Client: My target is a Staphylococcus YolD-like family protein: MIPEKYERLEQYIQGQNKIEKPLLSEDQIENINDTLASKMIDNTLAKIQYFANGYIKSVQGIIHKVDTLDSVLYIYTDDVLMPVKLTDIYNIE

The starting nanobody is: QLQLVESGGGLVQAGGSMRLSCAASRNSALSTMGWHRQAPGKQRELVAKIIETVTDYADSVKGRFTISRDNTKNTVYLQMNSLKVEDTAVYYCAARGVVPDDLYWGQGTQVTVSS

The two are predicted to dock like this:
């Protein structure tokens, strides 16, 4: 079987490439909120980039709803309803 | 840039009513909307805010003022009843985006309550 050494090396490599959570400018935040409004009105395909565990990740689907009290966006992709924290959103296109 | 445009202010007699409106300049996803006010020589204070259906009011206006919101127009309203001279102030609209950062502020509208 694959030894523990390979697992630890993979974790080490991932740690070397991690970034800190990026700070967004006012213009970036305004663009995100404008795009969000459009996607929810038109119910069209969205691509959301978000920060998680030191990386910018991406998910694509139809935005189901935004829960502003719990600060979570729900997106439906590949037969799964996926939550994304509003504060982790890096971009929506 | 997103702008908030207030309307509805003016002069009113004590005991009277007035309705303020505030609309966002474009269709953007906004979470919290509300009203603050500043009387001469005093600090700006929260009057009312609304997020989704949850409302919050300053103690001095509870039972007299009602905040409401039309999410389809990104417009917030303040119905002010049983007005008192101490309600005299500049009223400012405020809003925050769904992806939060800073508050957006309107330029303000004067409300003057005469005895």
């Amino acid at each position: 079987m694959i030894p523990e050494k390979y697992e630890r090396l993979e974790q080490y490599i991932q740690g070397q490439n991690k970034i800190e959570k990026p700070l967004l400018s006012e213009d970036q935040i305004e663009n995100i909120n404008d795009t969000l409004a459009s996607k929810m009105i038109d119910n069209t395909l969205a691509k959301i980039q978000y920060f998680a565990n030191g990386y910018i990740k991406s998910v694509q689907g139809i935005i189901h709803k935004v829960d502003t009290l719990d600060s979570v966006l729900y997106i439906y992709t590949d037969d799964v309803l996926m939550p994304v924290k509003l504060t982790d959103i890096y971009n929506i296109e | 840039q997103l702008q908030l445009v207030e309307s509805g202010g003016g002069l009113v007699q004590a005991g009277g009513s007035m309705r303020l409106s505030c609309a966002a300049s474009r269709n953007s996803a906004l979470s919290t909307m509300g009203w603050h006010r500043q009387a001469p020589g005093k600090q700006r204070e929260l009057v009312a805010k609304i997020i989704e259906t949850v409302t919050d009011y300053a103690d001095s206006v509870k039972g007299r003022f009602t905040i409401s919101r039309d999410n389809t127009k990104n417009t917030v309203y303040l119905q002010m009843n049983s007005l008192k001279v101490e309600d005299t102030a500049v009223y400012y609209c405020a809003a925050r985006g769904v992806v939060p950062d800073d508050l957006y502020w309107g330029q303000g509208t004067q409300v003057t309550v005469s005895s």

Where do they meet?

Consultant: Mainly along the target helix bearing I29, E30, I32, N33, D34 and L36, with T68, L86 and I89 nearby. The binder's CDR1 faces E30 and D34, CDR2 lies by T68, and CDR3 covers hydrophobic surface. Numbering is sequential along each chain, not an antibody scheme. All structures and binding effects here are computed, not measured.

Client: Before I order D to P at position 102, does it hurt binding?

Consultant: No, it is predicted to help. The binder's D102 in CDR3 sits near the target's E26, acid against acid. Proline removes that charge and rests against target I29, and both effects may contribute. This mutant becomes the reference, the design we build on and compare against.

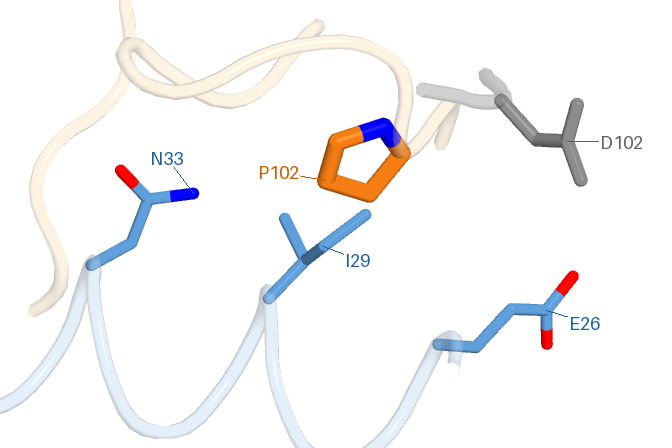
D to P at position 102 beside target E26 and I29, with the old side chain gray, the new orange and target residues blue. The close-ups each come from a single predicted structure, whose polar contacts are dashed; some don't hold up in repeat predictions, and the text doesn't count them.

Client: Does P to V at position 100 improve binding?

Consultant: No, predicted binding stays about the same. This CDR3 position trades target T87 for I29, while the binder's V99 moves from target I29 to I89. The exchanges seem to cancel, and the reference keeps proline.

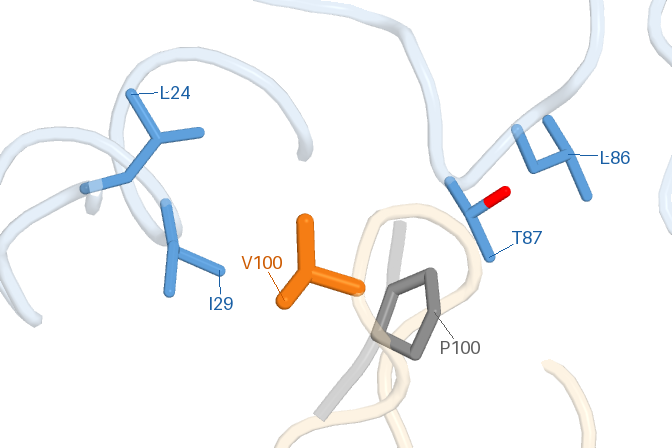
P to V at position 100, with target I29, L86 and T87.

Client: Is binding worse or better with V to L at both positions 98 and 99?

Consultant: Far worse, the prediction says. In CDR3, V98 contacts target L36 and L86, V99 lies against the helix, and both backbones hydrogen-bond to target N33. The mutant has no reliable placement. Leucines may be too long here, though neither change is isolated.

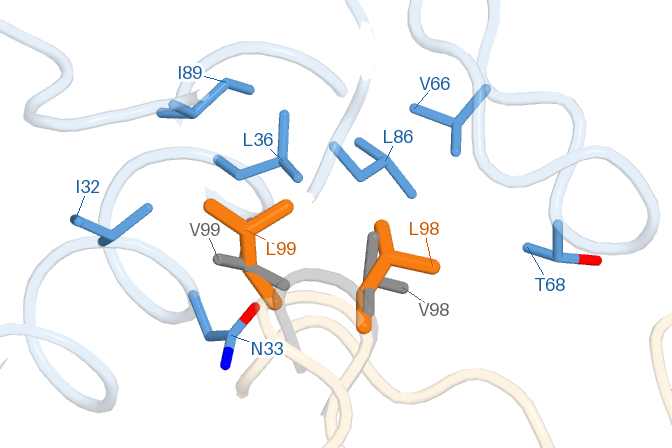
V to L at positions 98 and 99, among target I32, N33, L36 and L86.

Client: What happens with R to K at position 26 plus V to T at position 54?

Consultant: Predicted binding goes up. In CDR1, K26 keeps the salt bridges to target E30 and D34, and both it and binder S28 gain packing against D34. In CDR2, T54 gives up valine's faint contact with target L69. A snugger CDR1 could explain the gain, but the credit can't be divided. Both changes enter the reference.

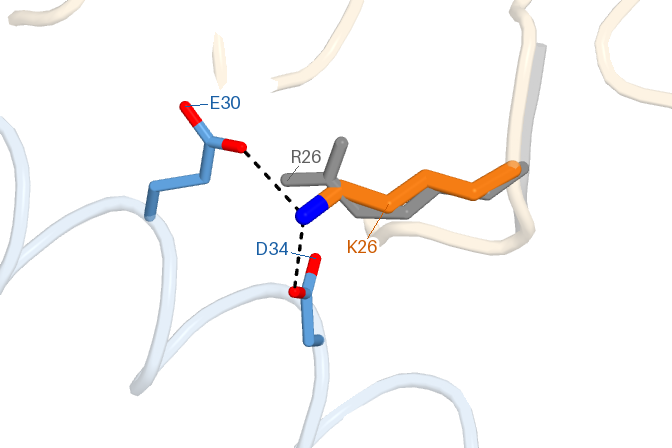
R to K at position 26, with target E30 and D34.

Client: Would P to G at position 100 hurt binding?

Consultant: No, it is expected to help, and the reference takes it. Proline lies against target L86 and T87, whereas glycine only grazes target I29. Reduced contact doesn't explain a gain; perhaps glycine allows CDR3 a backbone shape that proline and valine resist.

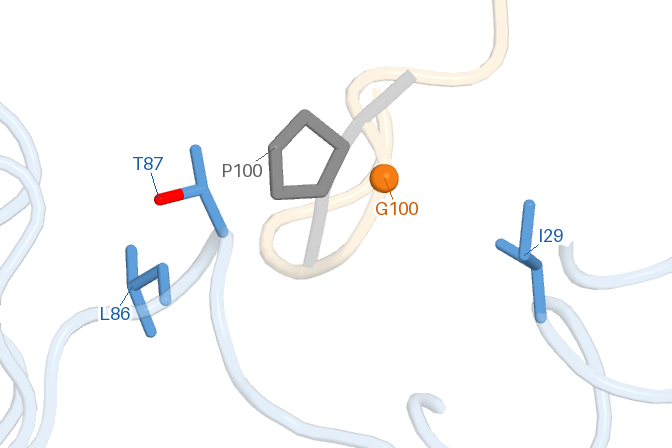
P to G at position 100, near target I29, L86 and T87.

Client: Does N to G at position 27, with A to I at position 29, improve binding?

Consultant: No, modelled binding is far worse. Position 27 in CDR1 makes only light contact either way. The new isoleucine reaches target M40 and V66 but loses alanine's backbone hydrogen bond to target N33, and binder K26 loses its salt bridge to target E30. Added bulk may displace the loop, though this pair can't assign blame.

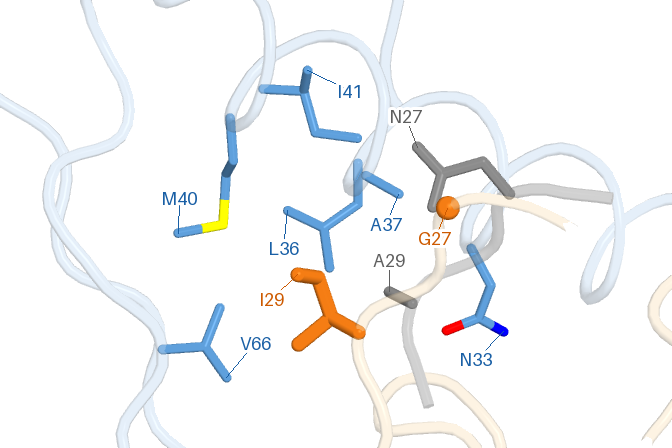
N to G at position 27 and A to I at position 29, with target N33, M40 and V66.

Client: Is V to G at position 99 worse or better?

Consultant: Much worse, by prediction. The binder's V99 nestles against target I32 and I89 while its backbone bonds to N33. With glycine, no dependable bound arrangement emerges, suggesting that the hydrophobic side chain anchors CDR3.

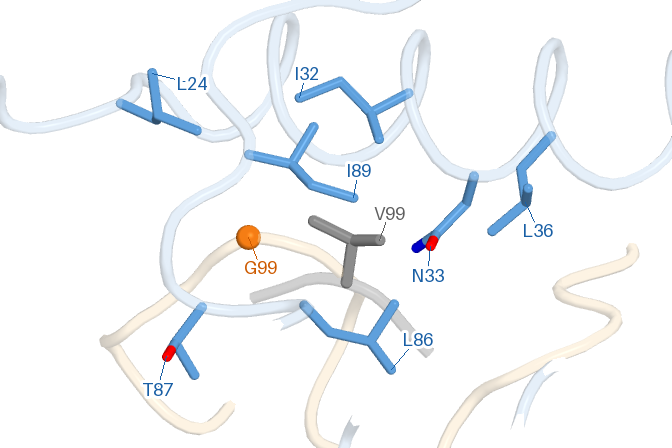
V to G at position 99, with target I32, N33 and I89.

Client: What happens with N to L at position 27?

Consultant: Computed binding drops sharply. The binder's N27 only brushes target D34, A37 and I41; leucine holds no lasting contact, and the nanobody sits differently. Such light contacts hardly explain the loss, so asparagine may help shape CDR1.

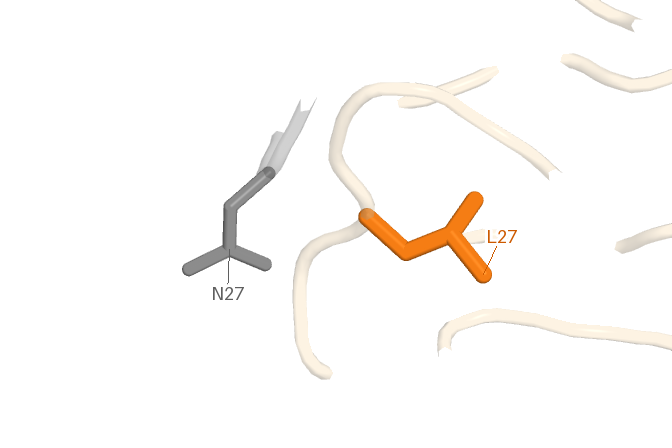
N to L at position 27, with the old binder laid onto the new pose.

Client: Before I order A to M at position 29 with Y to F at position 104, does binding suffer?

Consultant: Yes, severely in the prediction. M29 keeps the backbone bond to target N33 and adds A37 and V66, but binder V99 loses target I89. In CDR3, F104 lacks tyrosine's hydroxyl and its slight contact with target E30. Either change could be responsible.

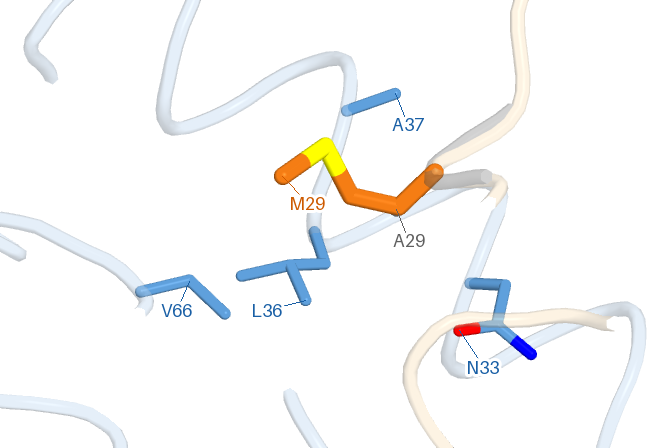
A to M at position 29, with target N33, L36, A37 and V66.

Client: Does V to W at position 98 make it bind better?

Consultant: No, it is predicted to bind far worse. Valine fits against target L36 and L86, while the tryptophan mutant can't be placed with confidence. The large ring probably exceeds the space available.

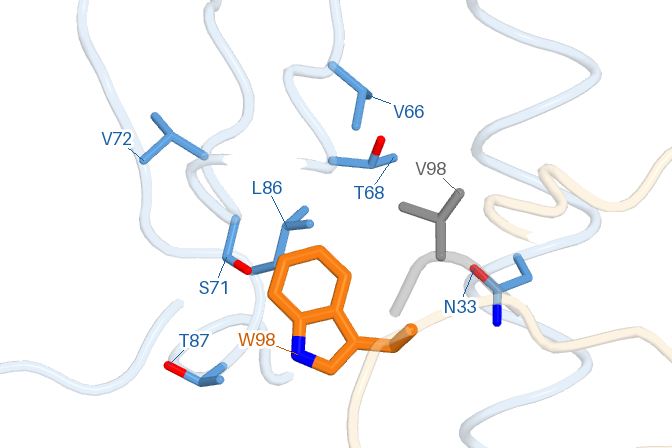
V to W at position 98, laid onto the earlier pose near target N33, V66 and L86.

Client: Does binding get worse or better with Y to H at position 104?

Consultant: Worse, as modelled. Histidine loses tyrosine's glancing contact with target E30, although binder E52 gains a hydrogen bond to the backbone of target T68. That explains little; tyrosine may also support the base of CDR3.

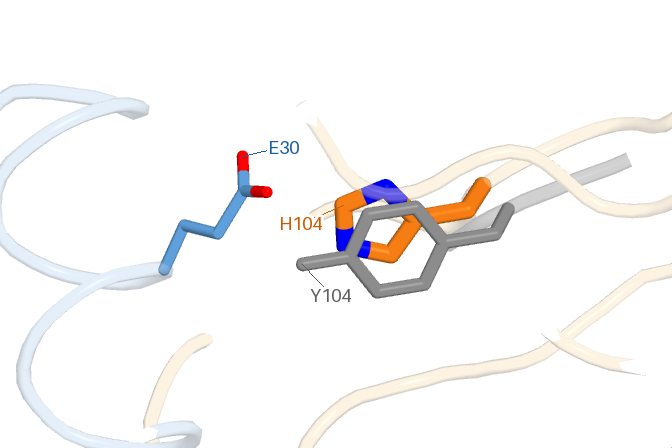
Y to H at position 104, beside target E30.

Client: What happens with S to G at position 28 and G to N at position 97?

Consultant: Expected binding falls steeply. Glycine removes the hydroxyl that bonds to target D34. In CDR3, N97 presses against target N33, which G97 scarcely reaches, and binder A29 loses its backbone bond to that residue. Both lost bonds plausibly matter, but the changes aren't separated.

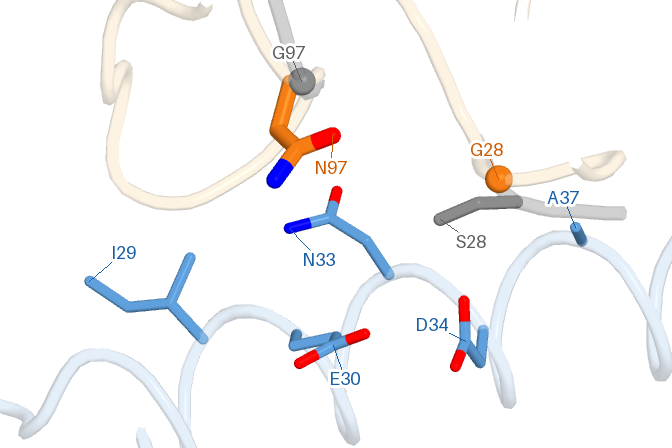
S to G at position 28 and G to N at position 97, with target N33 and D34.

Client: If I order S to N at position 31, does it hurt?

Consultant: Yes, predicted binding suffers. This CDR1 serine rests on target T68, and asparagine keeps that contact while adding a hydrogen bond. The contacts don't account for the decline; the larger amide may cost more to accommodate than its bond returns.

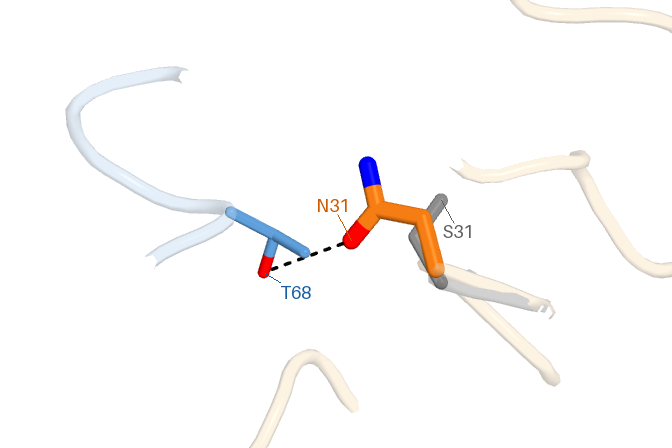
S to N at position 31, beside target T68.

Client: Does K to R at position 26, with R to G at position 96, improve binding?

Consultant: No, computed binding is far worse. K26 pairs with target E30 and D34, while binder R96 has no stable target contact, and the mutant finds no trustworthy placement. Arginine at 26 makes those same bridges in the starting design, so I suspect R96 supports CDR3, though that isn't isolated.

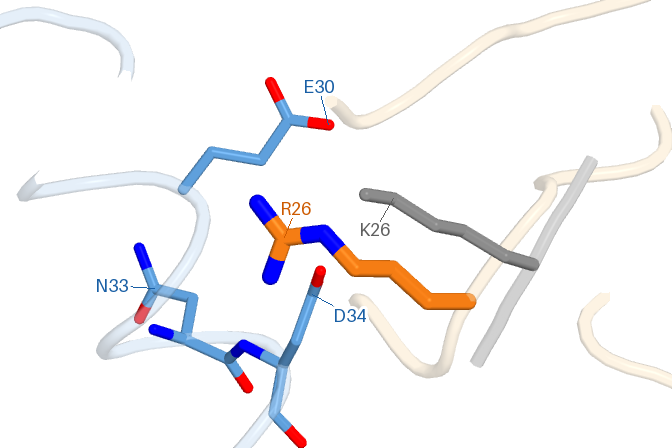
K to R at position 26, laid onto the earlier pose by target E30 and D34.

Client: Is A to I at position 29, on its own, worse or better?

Consultant: Far worse, according to the prediction. Isoleucine gains target A37 and M40 but again loses the backbone bond to N33. Binder S28 loses its bond to target D34, and binder K26 its packing on both acids. This change alone suffices for a large loss, and crowding would fit the methionine mutant too.

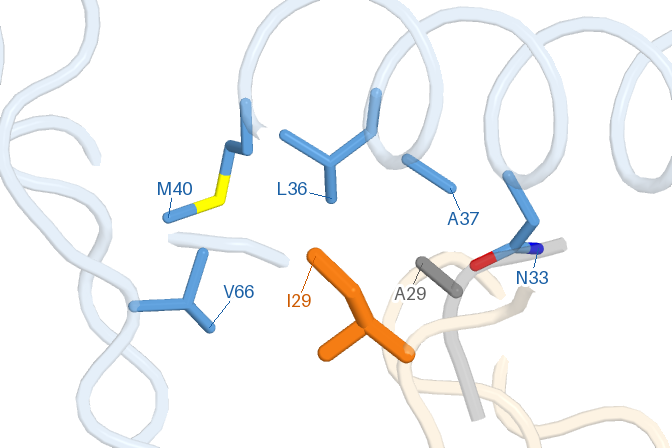
A to I at position 29, with target N33, L36, A37 and M40.

Client: What happens with S to Q at position 31?

Consultant: Modelled binding goes down a long way. Glutamine only skims target T68, and the nanobody shifts: its T32 bonds to T68, but its L2 loses a backbone bond to target E30 and its K26 stops packing against the acids. Together with asparagine, this suggests limited room at 31.

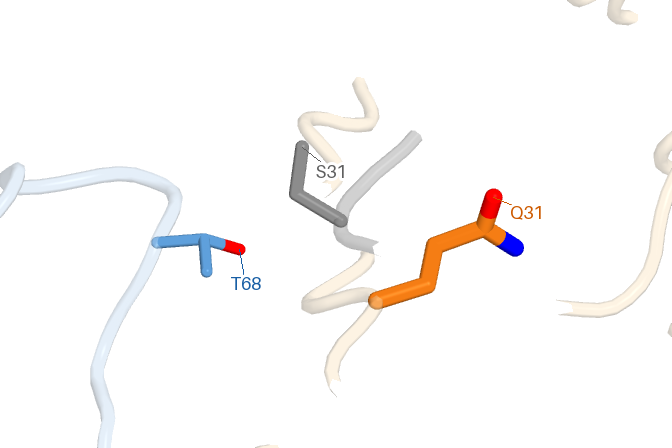
S to Q at position 31, beside target T68.

Client: Would N to D at position 27, with S to N at position 31, hurt binding?

Consultant: Yes, a large loss is predicted. The nanobody adopts another pose, where its D27 bonds to target Y55 and its N31 to the backbone of target S58, replacing contacts with the helix and T68. N31 is unfavorable alone, and an acid near target D34 may add repulsion.

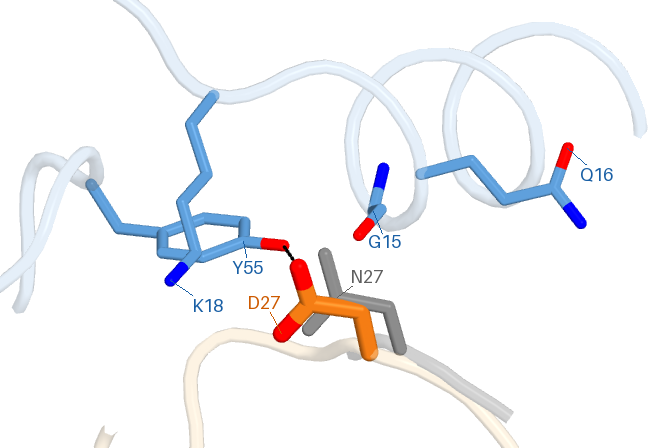
N to D at position 27, with the old binder laid onto the new pose near target K18 and Y55.

Client: Does Y to K at position 104 strengthen binding?

Consultant: No, predicted binding is much weaker. Lysine swaps the light touch on target E30 for a salt bridge to E26, while binder P102 loses target I29. The new pairing may draw CDR3 out of place, or the loop may need tyrosine's support, as histidine also suggests.

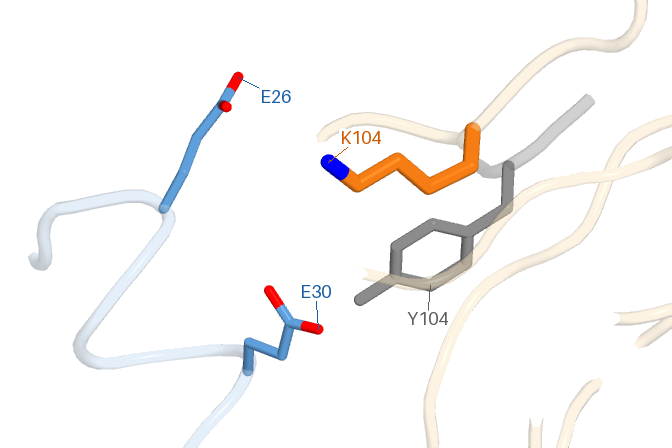
Y to K at position 104, with target E26 and E30.

Client: Which design ranks best overall?

Consultant: The reference carrying K26, T54, G100 and P102. It is predicted to bind far better than the start, with a confidently modelled interface: QLQLVESGGGLVQAGGSMRLSCAASKNSALSTMGWHRQAPGKQRELVAKIIETTTDYADSVKGRFTISRDNTKNTVYLQMNSLKVEDTAVYYCAARGVVGDPLYWGQGTQVTVSS

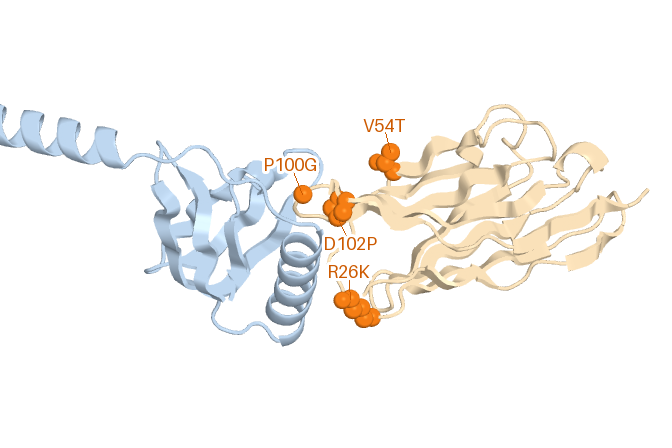
The final complex, with the target pale blue, the binder pale orange and side chains that differ from the start as orange spheres.

Client: So what does this target want from a binder?

Consultant: The predictions favor a polar grip beside a compact hydrophobic one. In CDR1, that means a positive residue at 26 for target E30 and D34, serine at 28 for D34, alanine at 29 with its backbone bonded to N33, and a small serine at 31 against T68. In CDR3, they favor valine at 98 for target L36 and L86, valine at 99 for I32 and I89, glycine at 100, and proline at 102 against I29 in place of an acid near E26.

They also favor keeping the binder's N27, Y104 and, less certainly, R96, despite little direct contact. They argue against enlarging 29, 31 or 98, or stripping the side chain from 99, and they warn that an extra hydrogen bond or salt bridge can come with a poorer overall fit.